Client: The target is an ADP-ribosylglycohydrolase: MKNKDCPICDKNMLYFERYPKMICHECVELATTKNGKSIKFYNIDHAGGFLSIVNDVKGKDHECFINNLKCYADEARFGGIVIQLSE

My starting nanobody is: QVQLVESGGGVVQAGGSLRLSCAASGSNLDTLSFAWYRQAPGNVRRLVAAINNIVERINYEDSVRGRFTISRDNAENTVSLQMNSLKPEDTAIYYCNVYDLSAYGPGNPYSWGQGTQVTVSS

Predicted starting complex, target first:
């Protein structure tokens, strides 16, 4: 079992080789659009999928910002949501 | 962690009805998608019906459409499957399942109930 630091807040977290820039779960709560509106991410249904919600409006926006750092949200390979720091 | 308790199974004659119930408890219940699956002897577990509050979608397997109705009580965090016009081919173990649509990280977002037997005699 290997650990790393969250790229946003430096909190120690589990390292996943598939998602090397994954942010910690506390930082997920801070995610916003470029205009500063809160954004949340979900799988669509039992088959997975990707959905964003901003002010109750459904979308497919993968981009988000945490402490002014650009991040990318997506469906994880076997379900769930992962957010990574963008390069 | 989500815990699931199924009830309502039993033995019924063809043409009859049963109502299955699944109660969920735990945290983050508002972001769950609920489903019923069934597994007949010698077969794989297959989706019967699913209900999802995030996208407000209900899905049914073709063989049960018009006979089965899935419904959710958000106040009780309970999902029901009303099964009408039952046929012997509906005989199976029925499993409640949830998918946490908000689950963060690479992990298994599914939780399964223990199953409830439905037997339809001719």
């Amino acid at each position: 079992m290997k650990n790393k630091d969250c790229p946003i807040c430096d909190k120690n977290m589990l390292y996943f080789e598939r998602y090397p820039k994954m942010i910690c779960h506390e930082c997920v709560e801070l995610a916003t659009t470029k205009n500063g509106k809160s954004i949340k991410f979900y799988n669509i249904d039992h088959a997975g999928g990707f959905l964003s919600i901003v002010n109750d409006v459904k979308g497919k926006d993968h981009e988000c910002f945490i402490n002014n750092l650009k991040c990318y949200a997506d469906e994880a390979r076997f379900g769930g949501i992962v957010i990574q720091l963008s390069e | 962690q989500v815990q699931l308790v199924e009830s309502g199974g039993g033995v019924v004659q063809a043409g009859g009805s049963l109502r299955l119930s699944c109660a969920a408890s735990g945290s983050n219940l508002d972001t769950l998608s609920f489903a019923w699956y069934r597994q007949a002897p010698g077969n794989v577990r297959r989706l019967v019906a699913a209900i999802n509050n995030i996208v407000e979608r209900i899905n049914y397997e073709d063989s049960v459409r018009g006979r089965f109705t899935i419904s959710r009580d958000n106040a009780e965090n309970t999902v029901s499957l009303q099964m009408n016009s039952l046929k012997p081919e509906d005989t199976a173990i029925y499993y409640c399942n949830v998918y946490d649509l908000s689950a963060y990280g690479p992990g298994n977002p599914y939780s399964w109930g223990q199953g409830t037997q439905v037997t339809v005699s001719s």

Where does it sit?

Consultant: Numbering each chain sequentially, it covers the target's stretch from Tyr42 to His46, the loop and strand from Phe78 to Ile83, and a neighboring patch including Met22, His25 and Val28. The structures here are predictions, and every change in binding comes from a computational model assessing those interfaces, without any measurement.

Client: The first step is Val55 to Ile in the binder's CDR2. The valine rests against target Ile44.

Consultant: Predicted binding is weaker. Isoleucine meets target Leu51 and Lys58 instead of Ile44, and binder Tyr37 gains contact with target His46. The longer side chain may fit less snugly. The starting design remains the baseline.

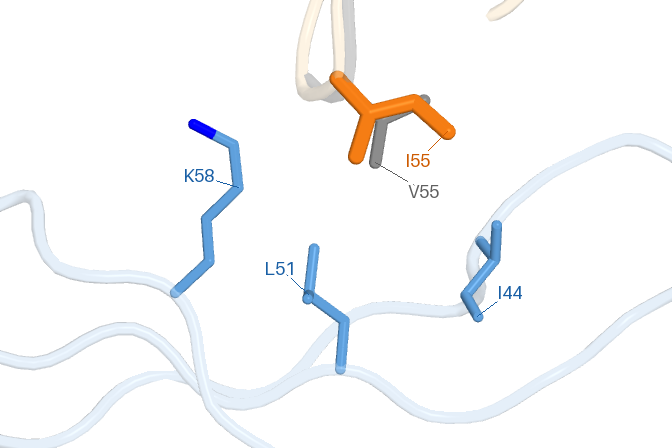
Val55 to Ile near target Ile44, Leu51 and Lys58, with the old side chain gray, the new one orange and target residues blue. Each close-up shows one of several predicted models, with close polar atoms joined by dashes; the description keeps to bonds found in a majority of the models.

Client: What about Ala103 to Glu in CDR3? Its backbone hydrogen-bonds with that of target Ile81.

Consultant: That design is far less likely to bind, by the model, and has no reliable placement on the target. A long, charged side chain may be hard to accommodate where two backbones lie so close.

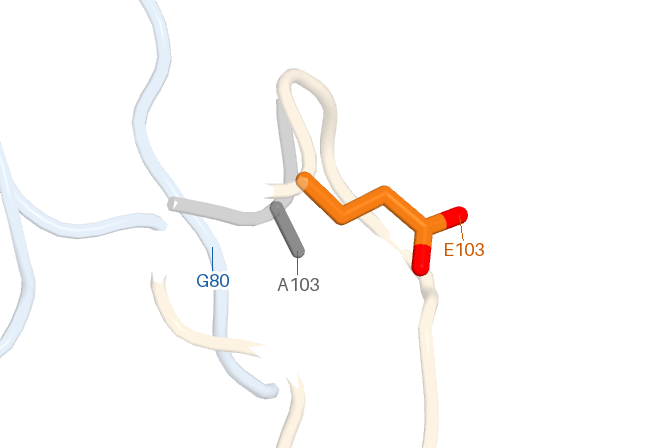
Ala103 to Glu, with target Gly80.

Client: Next are Asn52 to Val, Tyr99 to Gln and Tyr104 to Thr. Asn52 hydrogen-bonds to the target's Ile44 backbone, and Tyr99 contacts its Asn43 and His46. Tyr104 lies among target Met22, His25, Val28 and Ile81 through Ile83, hydrogen-bonding to the Ile23 and Ile83 backbones.

Consultant: Together they are predicted to destabilize the complex greatly, leaving its arrangement uncertain. Threonine could hardly fill the space of Tyr104, but any of the three edits may contribute.

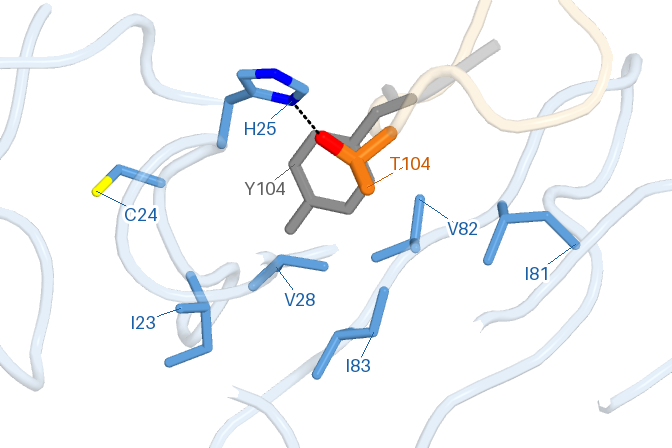
Tyr104 to Thr, with target Ile23, His25, Val28 and Ile81 through Ile83.

Client: And Asn52 to Asp, Leu101 to His and Tyr104 to Phe? Besides those contacts of Asn52 and Tyr104, this involves Leu101, which touches target Tyr42, Asn43 and Asp45 and pairs backbones with Asn43.

Consultant: Predicted binding is sharply reduced, with no trustworthy pose. Phenylalanine lacks tyrosine's hydrogen-bonding hydroxyl, and aspartate brings negative charge near target Asp45. Either could matter, as could the histidine.

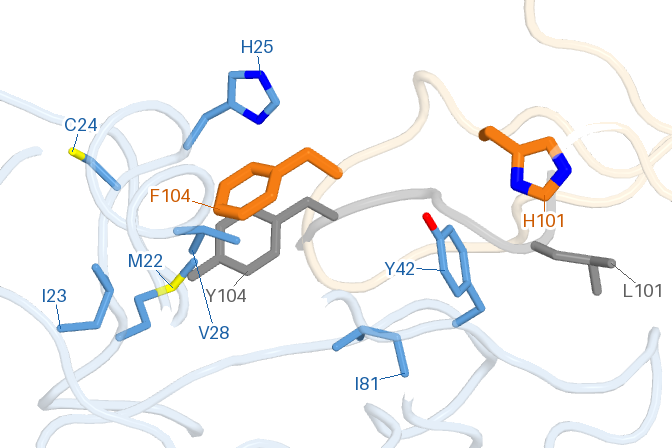
Tyr104 to Phe and Leu101 to His, with target Met22, His25, Tyr42 and Ile81.

Client: Consider Phe34 to Asp in CDR1, with Tyr104 to Ala and Tyr110 to Lys in CDR3. Phe34 only grazes target His46, Tyr110 leans on it and hydrogen-bonds to its backbone, and Tyr104 fills the patch beside Val28.

Consultant: The model makes this much less likely to bind and cannot settle on a pose. Alanine removes the tyrosine ring, while aspartate at a normally buried position could disturb the nanobody's fold. Their effects cannot be separated.

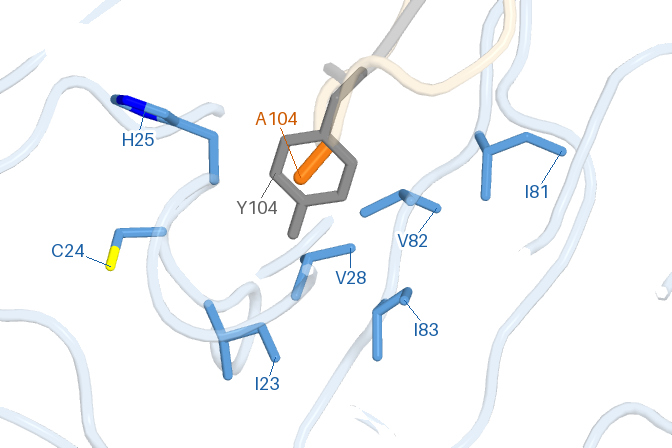
Tyr104 to Ala, with target Ile23, His25, Val28 and Ile81 through Ile83.

Client: How about Asn52 to Ser, Tyr99 to Arg and Ser102 to Ala? The old residues contact the target at Ile44, at Asn43 and His46, and at Tyr42, respectively.

Consultant: Predicted binding is stronger, and this becomes the baseline. Ser52 keeps the Ile44 hydrogen bond and also touches Asp45. Arg99 lies along His46 and hydrogen-bonds to its backbone, a bond Tyr110 gives up. Ala102 still meets Tyr42, while binder Gly107 gains a backbone pairing with target Gly79. Arginine's long reach may suit this polar loop, though the gain belongs to the whole set.

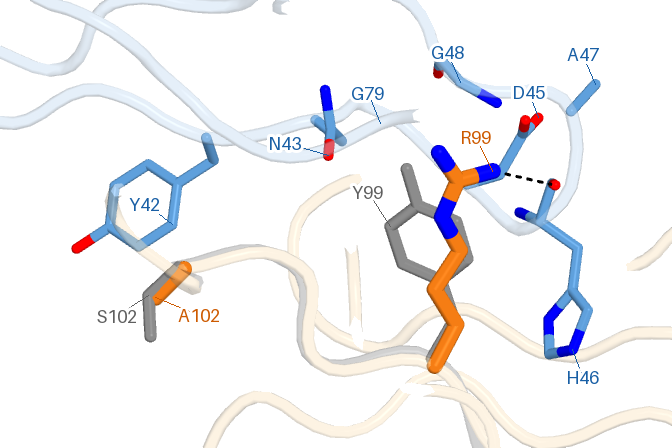
Tyr99 to Arg and Ser102 to Ala, with target Tyr42, Asn43, Asp45 and His46.

Client: From there, take Asn97 to Tyr, Leu101 to Phe and Tyr104 to Trp. Asn97 hydrogen-bonds to target His46, Leu101 now lies along Asn43 through Asp45, and Tyr104 occupies its usual patch.

Consultant: Predicted binding is far weaker, and no dependable structure for the complex emerges. All three side chains grow, so crowding is a plausible cause.

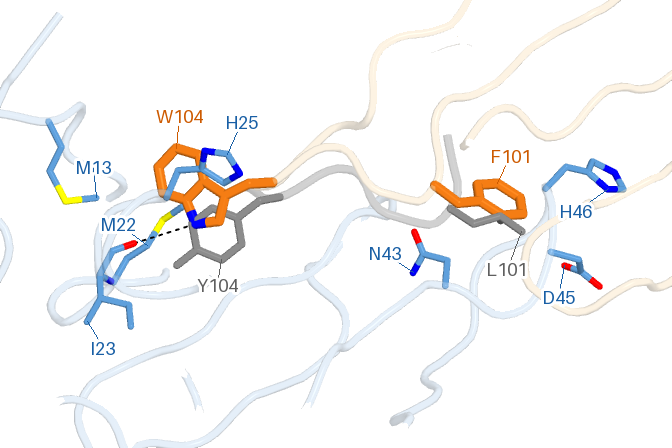
Tyr104 to Trp and Leu101 to Phe, with target Met22, His25, Asn43 and His46.

Client: What happens with Ser33 to Thr in CDR1? The serine hydrogen-bonds to target His46.

Consultant: This is predicted to destabilize the complex. Threonine keeps the bond and presses against His46, but binder Ser52 loses its contacts with Ile44 and Asp45. The extra methyl group may nudge the target loop away from CDR2.

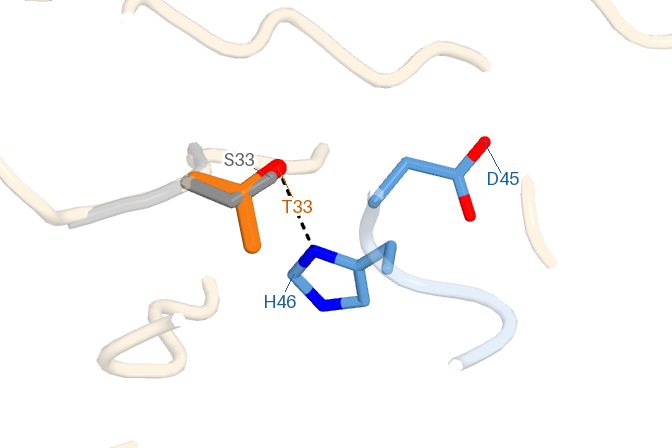
Ser33 to Thr, with target Asp45 and His46.

Client: Now Leu101 to His, Tyr104 to Gln and Asn108 to Ile. Leu101 pairs backbones with target Asn43, Tyr104 bridges Ile23 and Ile83, and Asn108 hydrogen-bonds to Asn43 while touching Gly79 and Gly80.

Consultant: Predicted binding drops steeply. Gln104 retains only the Val28 contact. His101 hydrogen-bonds to Asn43 but loses the backbone pairing, and Ile108 touches Asn43 without a hydrogen bond. Binder Ser52 and Ala102 lose contacts too. The emptied patch around position 104 is a likely contributor, though it is not isolated.

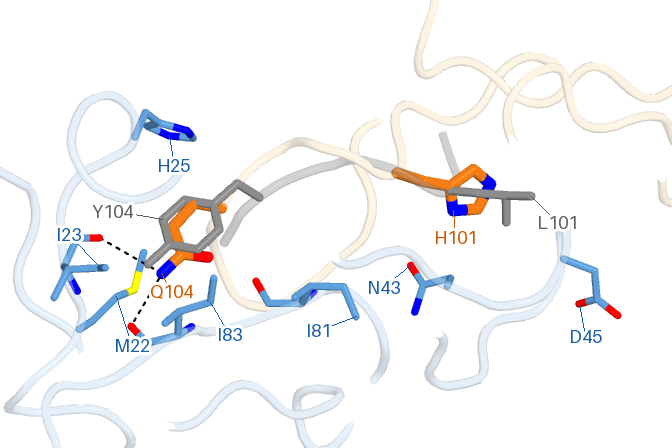
Tyr104 to Gln and Leu101 to His, with target Met22, Ile23, His25, Asn43 and Ile83.

Client: And Tyr110 to His? In the baseline, that tyrosine only brushes target His46.

Consultant: The design is more likely to bind, by the model, and becomes the baseline. His110 is just as peripheral, but binder Ser33 engages His46 more closely, adding a backbone hydrogen bond. The smaller ring may help indirectly by letting its neighbors settle.

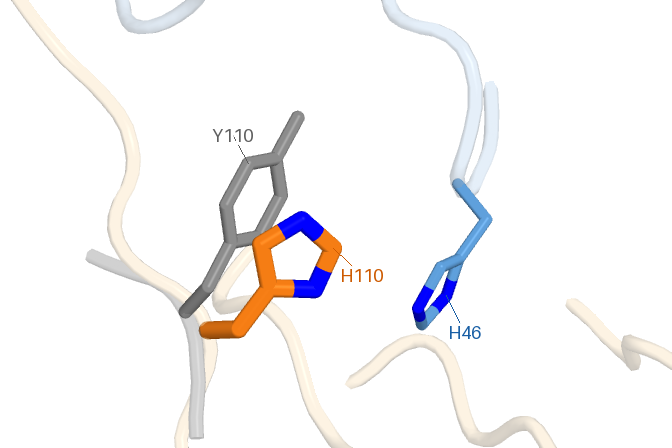
Tyr110 to His, with target His46.

Client: The next step combines Ser52 to Tyr, Gly107 to Asn and Asn108 to Tyr. Ser52 contacts target Ile44 and Asp45, Gly107 pairs backbones with Gly79, and Asn108 hydrogen-bonds to Asn43.

Consultant: Predicted binding is reduced. Tyr108 reaches widely, touching His46 and Gly48 and hydrogen-bonding to the Asp45 backbone. However, Tyr52 gives up the Ile44 bond, Asn107 loses the Gly79 pairing, and Ser33 loses much of its contact with His46. The added rings may displace well-placed hydrogen bonds.

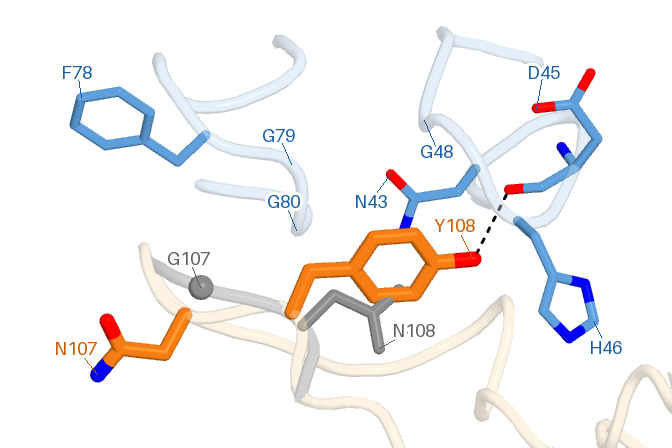
Asn108 to Tyr and Gly107 to Asn, with target Asn43, Asp45, His46 and Gly79.

Client: What about Phe34 to Asn by itself? The phenylalanine has only marginal contact with target His46.

Consultant: Predicted binding is essentially unchanged, so the baseline keeps Phe34. Asparagine is equally remote, probably because this side chain faces the nanobody's core. That result says little about folding stability.

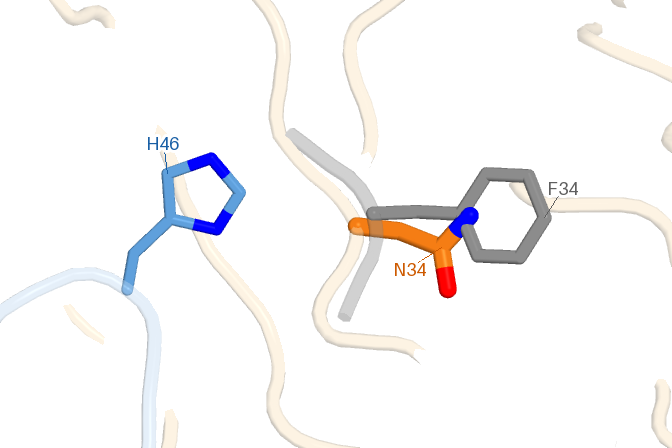
Phe34 to Asn, with target His46.

Client: Then Ala102 to Ile, where alanine sits against target Tyr42?

Consultant: It is predicted to destabilize the complex severely. Isoleucine still touches Tyr42, so the contacts alone don't explain it. Since serine and alanine both fit, I infer there is little room for a branched side chain.

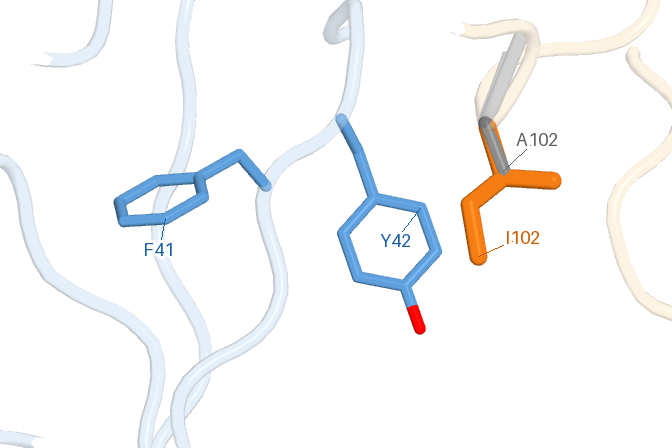
Ala102 to Ile, with target Phe41 and Tyr42.

Client: Take Ser33 to Gln, Ile54 to Thr and Asn108 to Ile. Ser33 hydrogen-bonds to target His46, Ile54 in CDR2 rests on Tyr42, and Asn108 contacts Asn43 and Gly79.

Consultant: By the model, that is far less likely to bind, and its placement is unresolved. Glutamine may crowd His46, threonine offers Tyr42 less nonpolar surface, and isoleucine cannot replace asparagine's side-chain hydrogen bond. No single cause stands out.

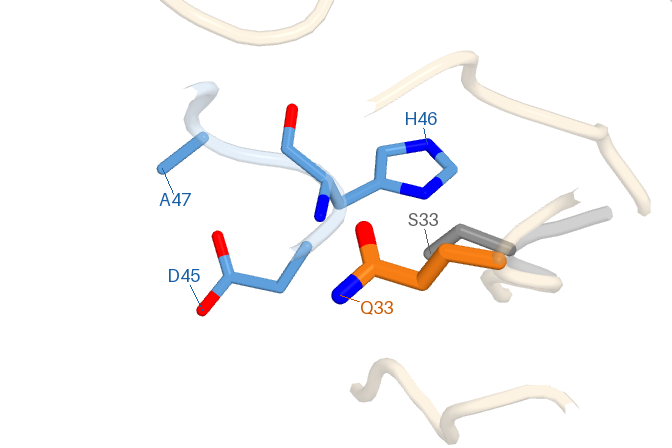
Ser33 to Gln, with the variant laid onto the earlier design's pose beside target Asp45, His46 and Ala47.

Client: How does Gly107 to Gln fare? The glycine pairs backbones with target Gly79.

Consultant: Predicted binding is improved, making this the baseline. Glutamine preserves the pairing and lies against target Phe78, although binder Pro106 loses contact with Met22. Its flexible side chain seems to cover more aromatic surface without disturbing the backbone bond.

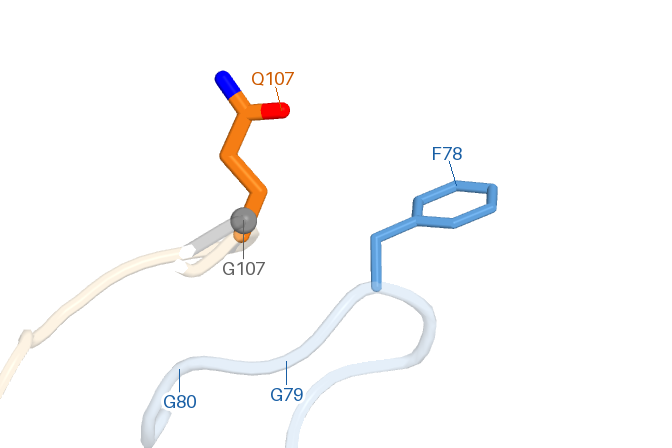
Gly107 to Gln, with target Phe78, Gly79 and Gly80.

Client: And Gly105 to Lys? This glycine pairs backbones with target Ile81.

Consultant: Predicted binding is much weaker. The pairing survives, but neighboring Tyr104 loses Met22, His25 and its hydrogen bond to Ile23. A long side chain here probably pushes the tyrosine out of position.

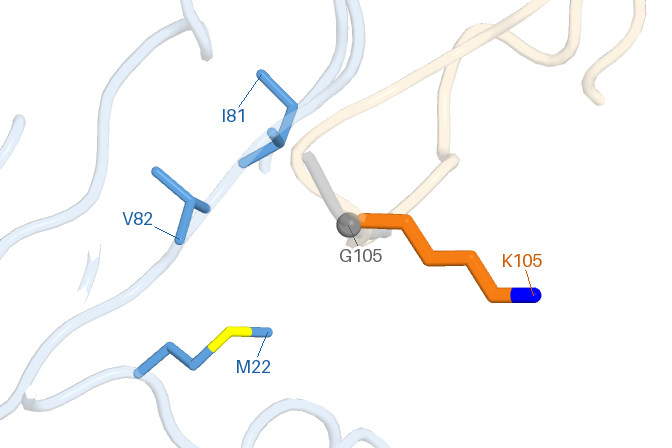
Gly105 to Lys, with target Met22, Ile81 and Val82.

Client: What of Val98 to Thr in CDR3? The valine scarcely reaches target His46.

Consultant: Predicted binding stays about the same, and Val98 is retained. Threonine has a similar shape and similarly little contact, which likely explains the result.

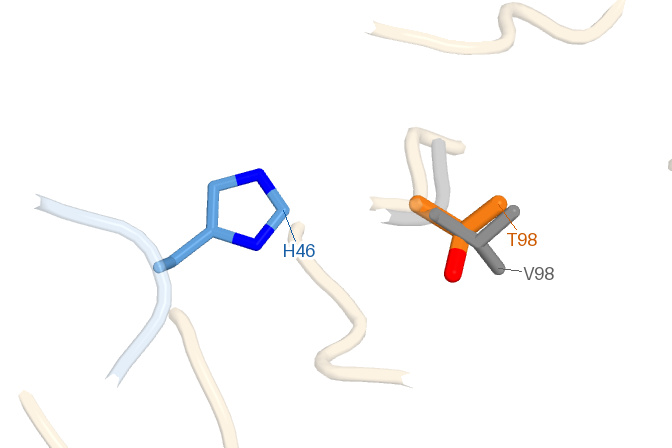
Val98 to Thr, with target His46.

Client: Which design comes out best overall?

Consultant: The one carrying Asn52 to Ser, Tyr99 to Arg, Ser102 to Ala, Gly107 to Gln and Tyr110 to His. Its predicted binding is far stronger than the starting design's, and its interface is modelled with confidence.

Its sequence is: QVQLVESGGGVVQAGGSLRLSCAASGSNLDTLSFAWYRQAPGNVRRLVAAISNIVERINYEDSVRGRFTISRDNAENTVSLQMNSLKPEDTAIYYCNVRDLAAYGPQNPHSWGQGTQVTVSS

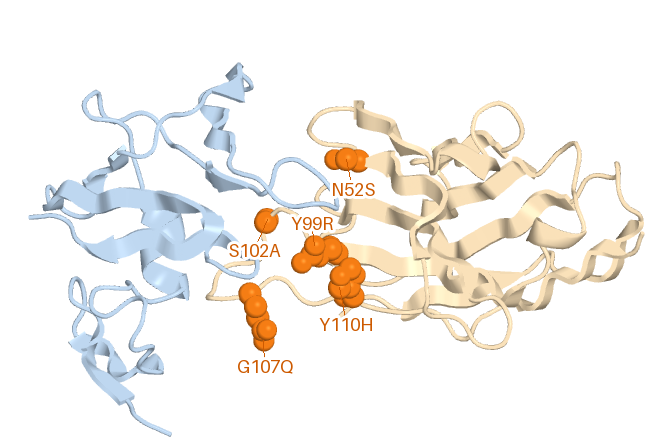
The final complex, with the target pale blue, the binder pale orange and side chains that differ from the start as orange spheres.

Client: So what does this target want from a binder?

Consultant: The predictions favor a CDR3 that pairs its backbone with target Asn43, Phe78, Gly79 and Ile81, and sets Tyr104 between Ile23 and Ile83. Every replacement of that tyrosine fares badly, though always alongside other edits. Around it, they favor a small residue at 102, alanine at 103, glycine at 105 and glutamine at 107 against Phe78.

At target His46, they favor polar partners: compact Ser33 and Asn97, with long Arg99 reaching the backbone and histidine over tyrosine at the peripheral position 110. Binder Ile54, Val55 and Leu101 supply nonpolar contact along Tyr42 to Asp45, Asn108 hydrogen-bonds to Asn43, and Arg57 forms a salt bridge with Asp45, though that arginine is never varied.

The main thing to avoid, by these predictions, is extra bulk at binder positions 33, 55, 102, 103 and 105, especially when a new contact comes at the cost of an existing hydrogen bond.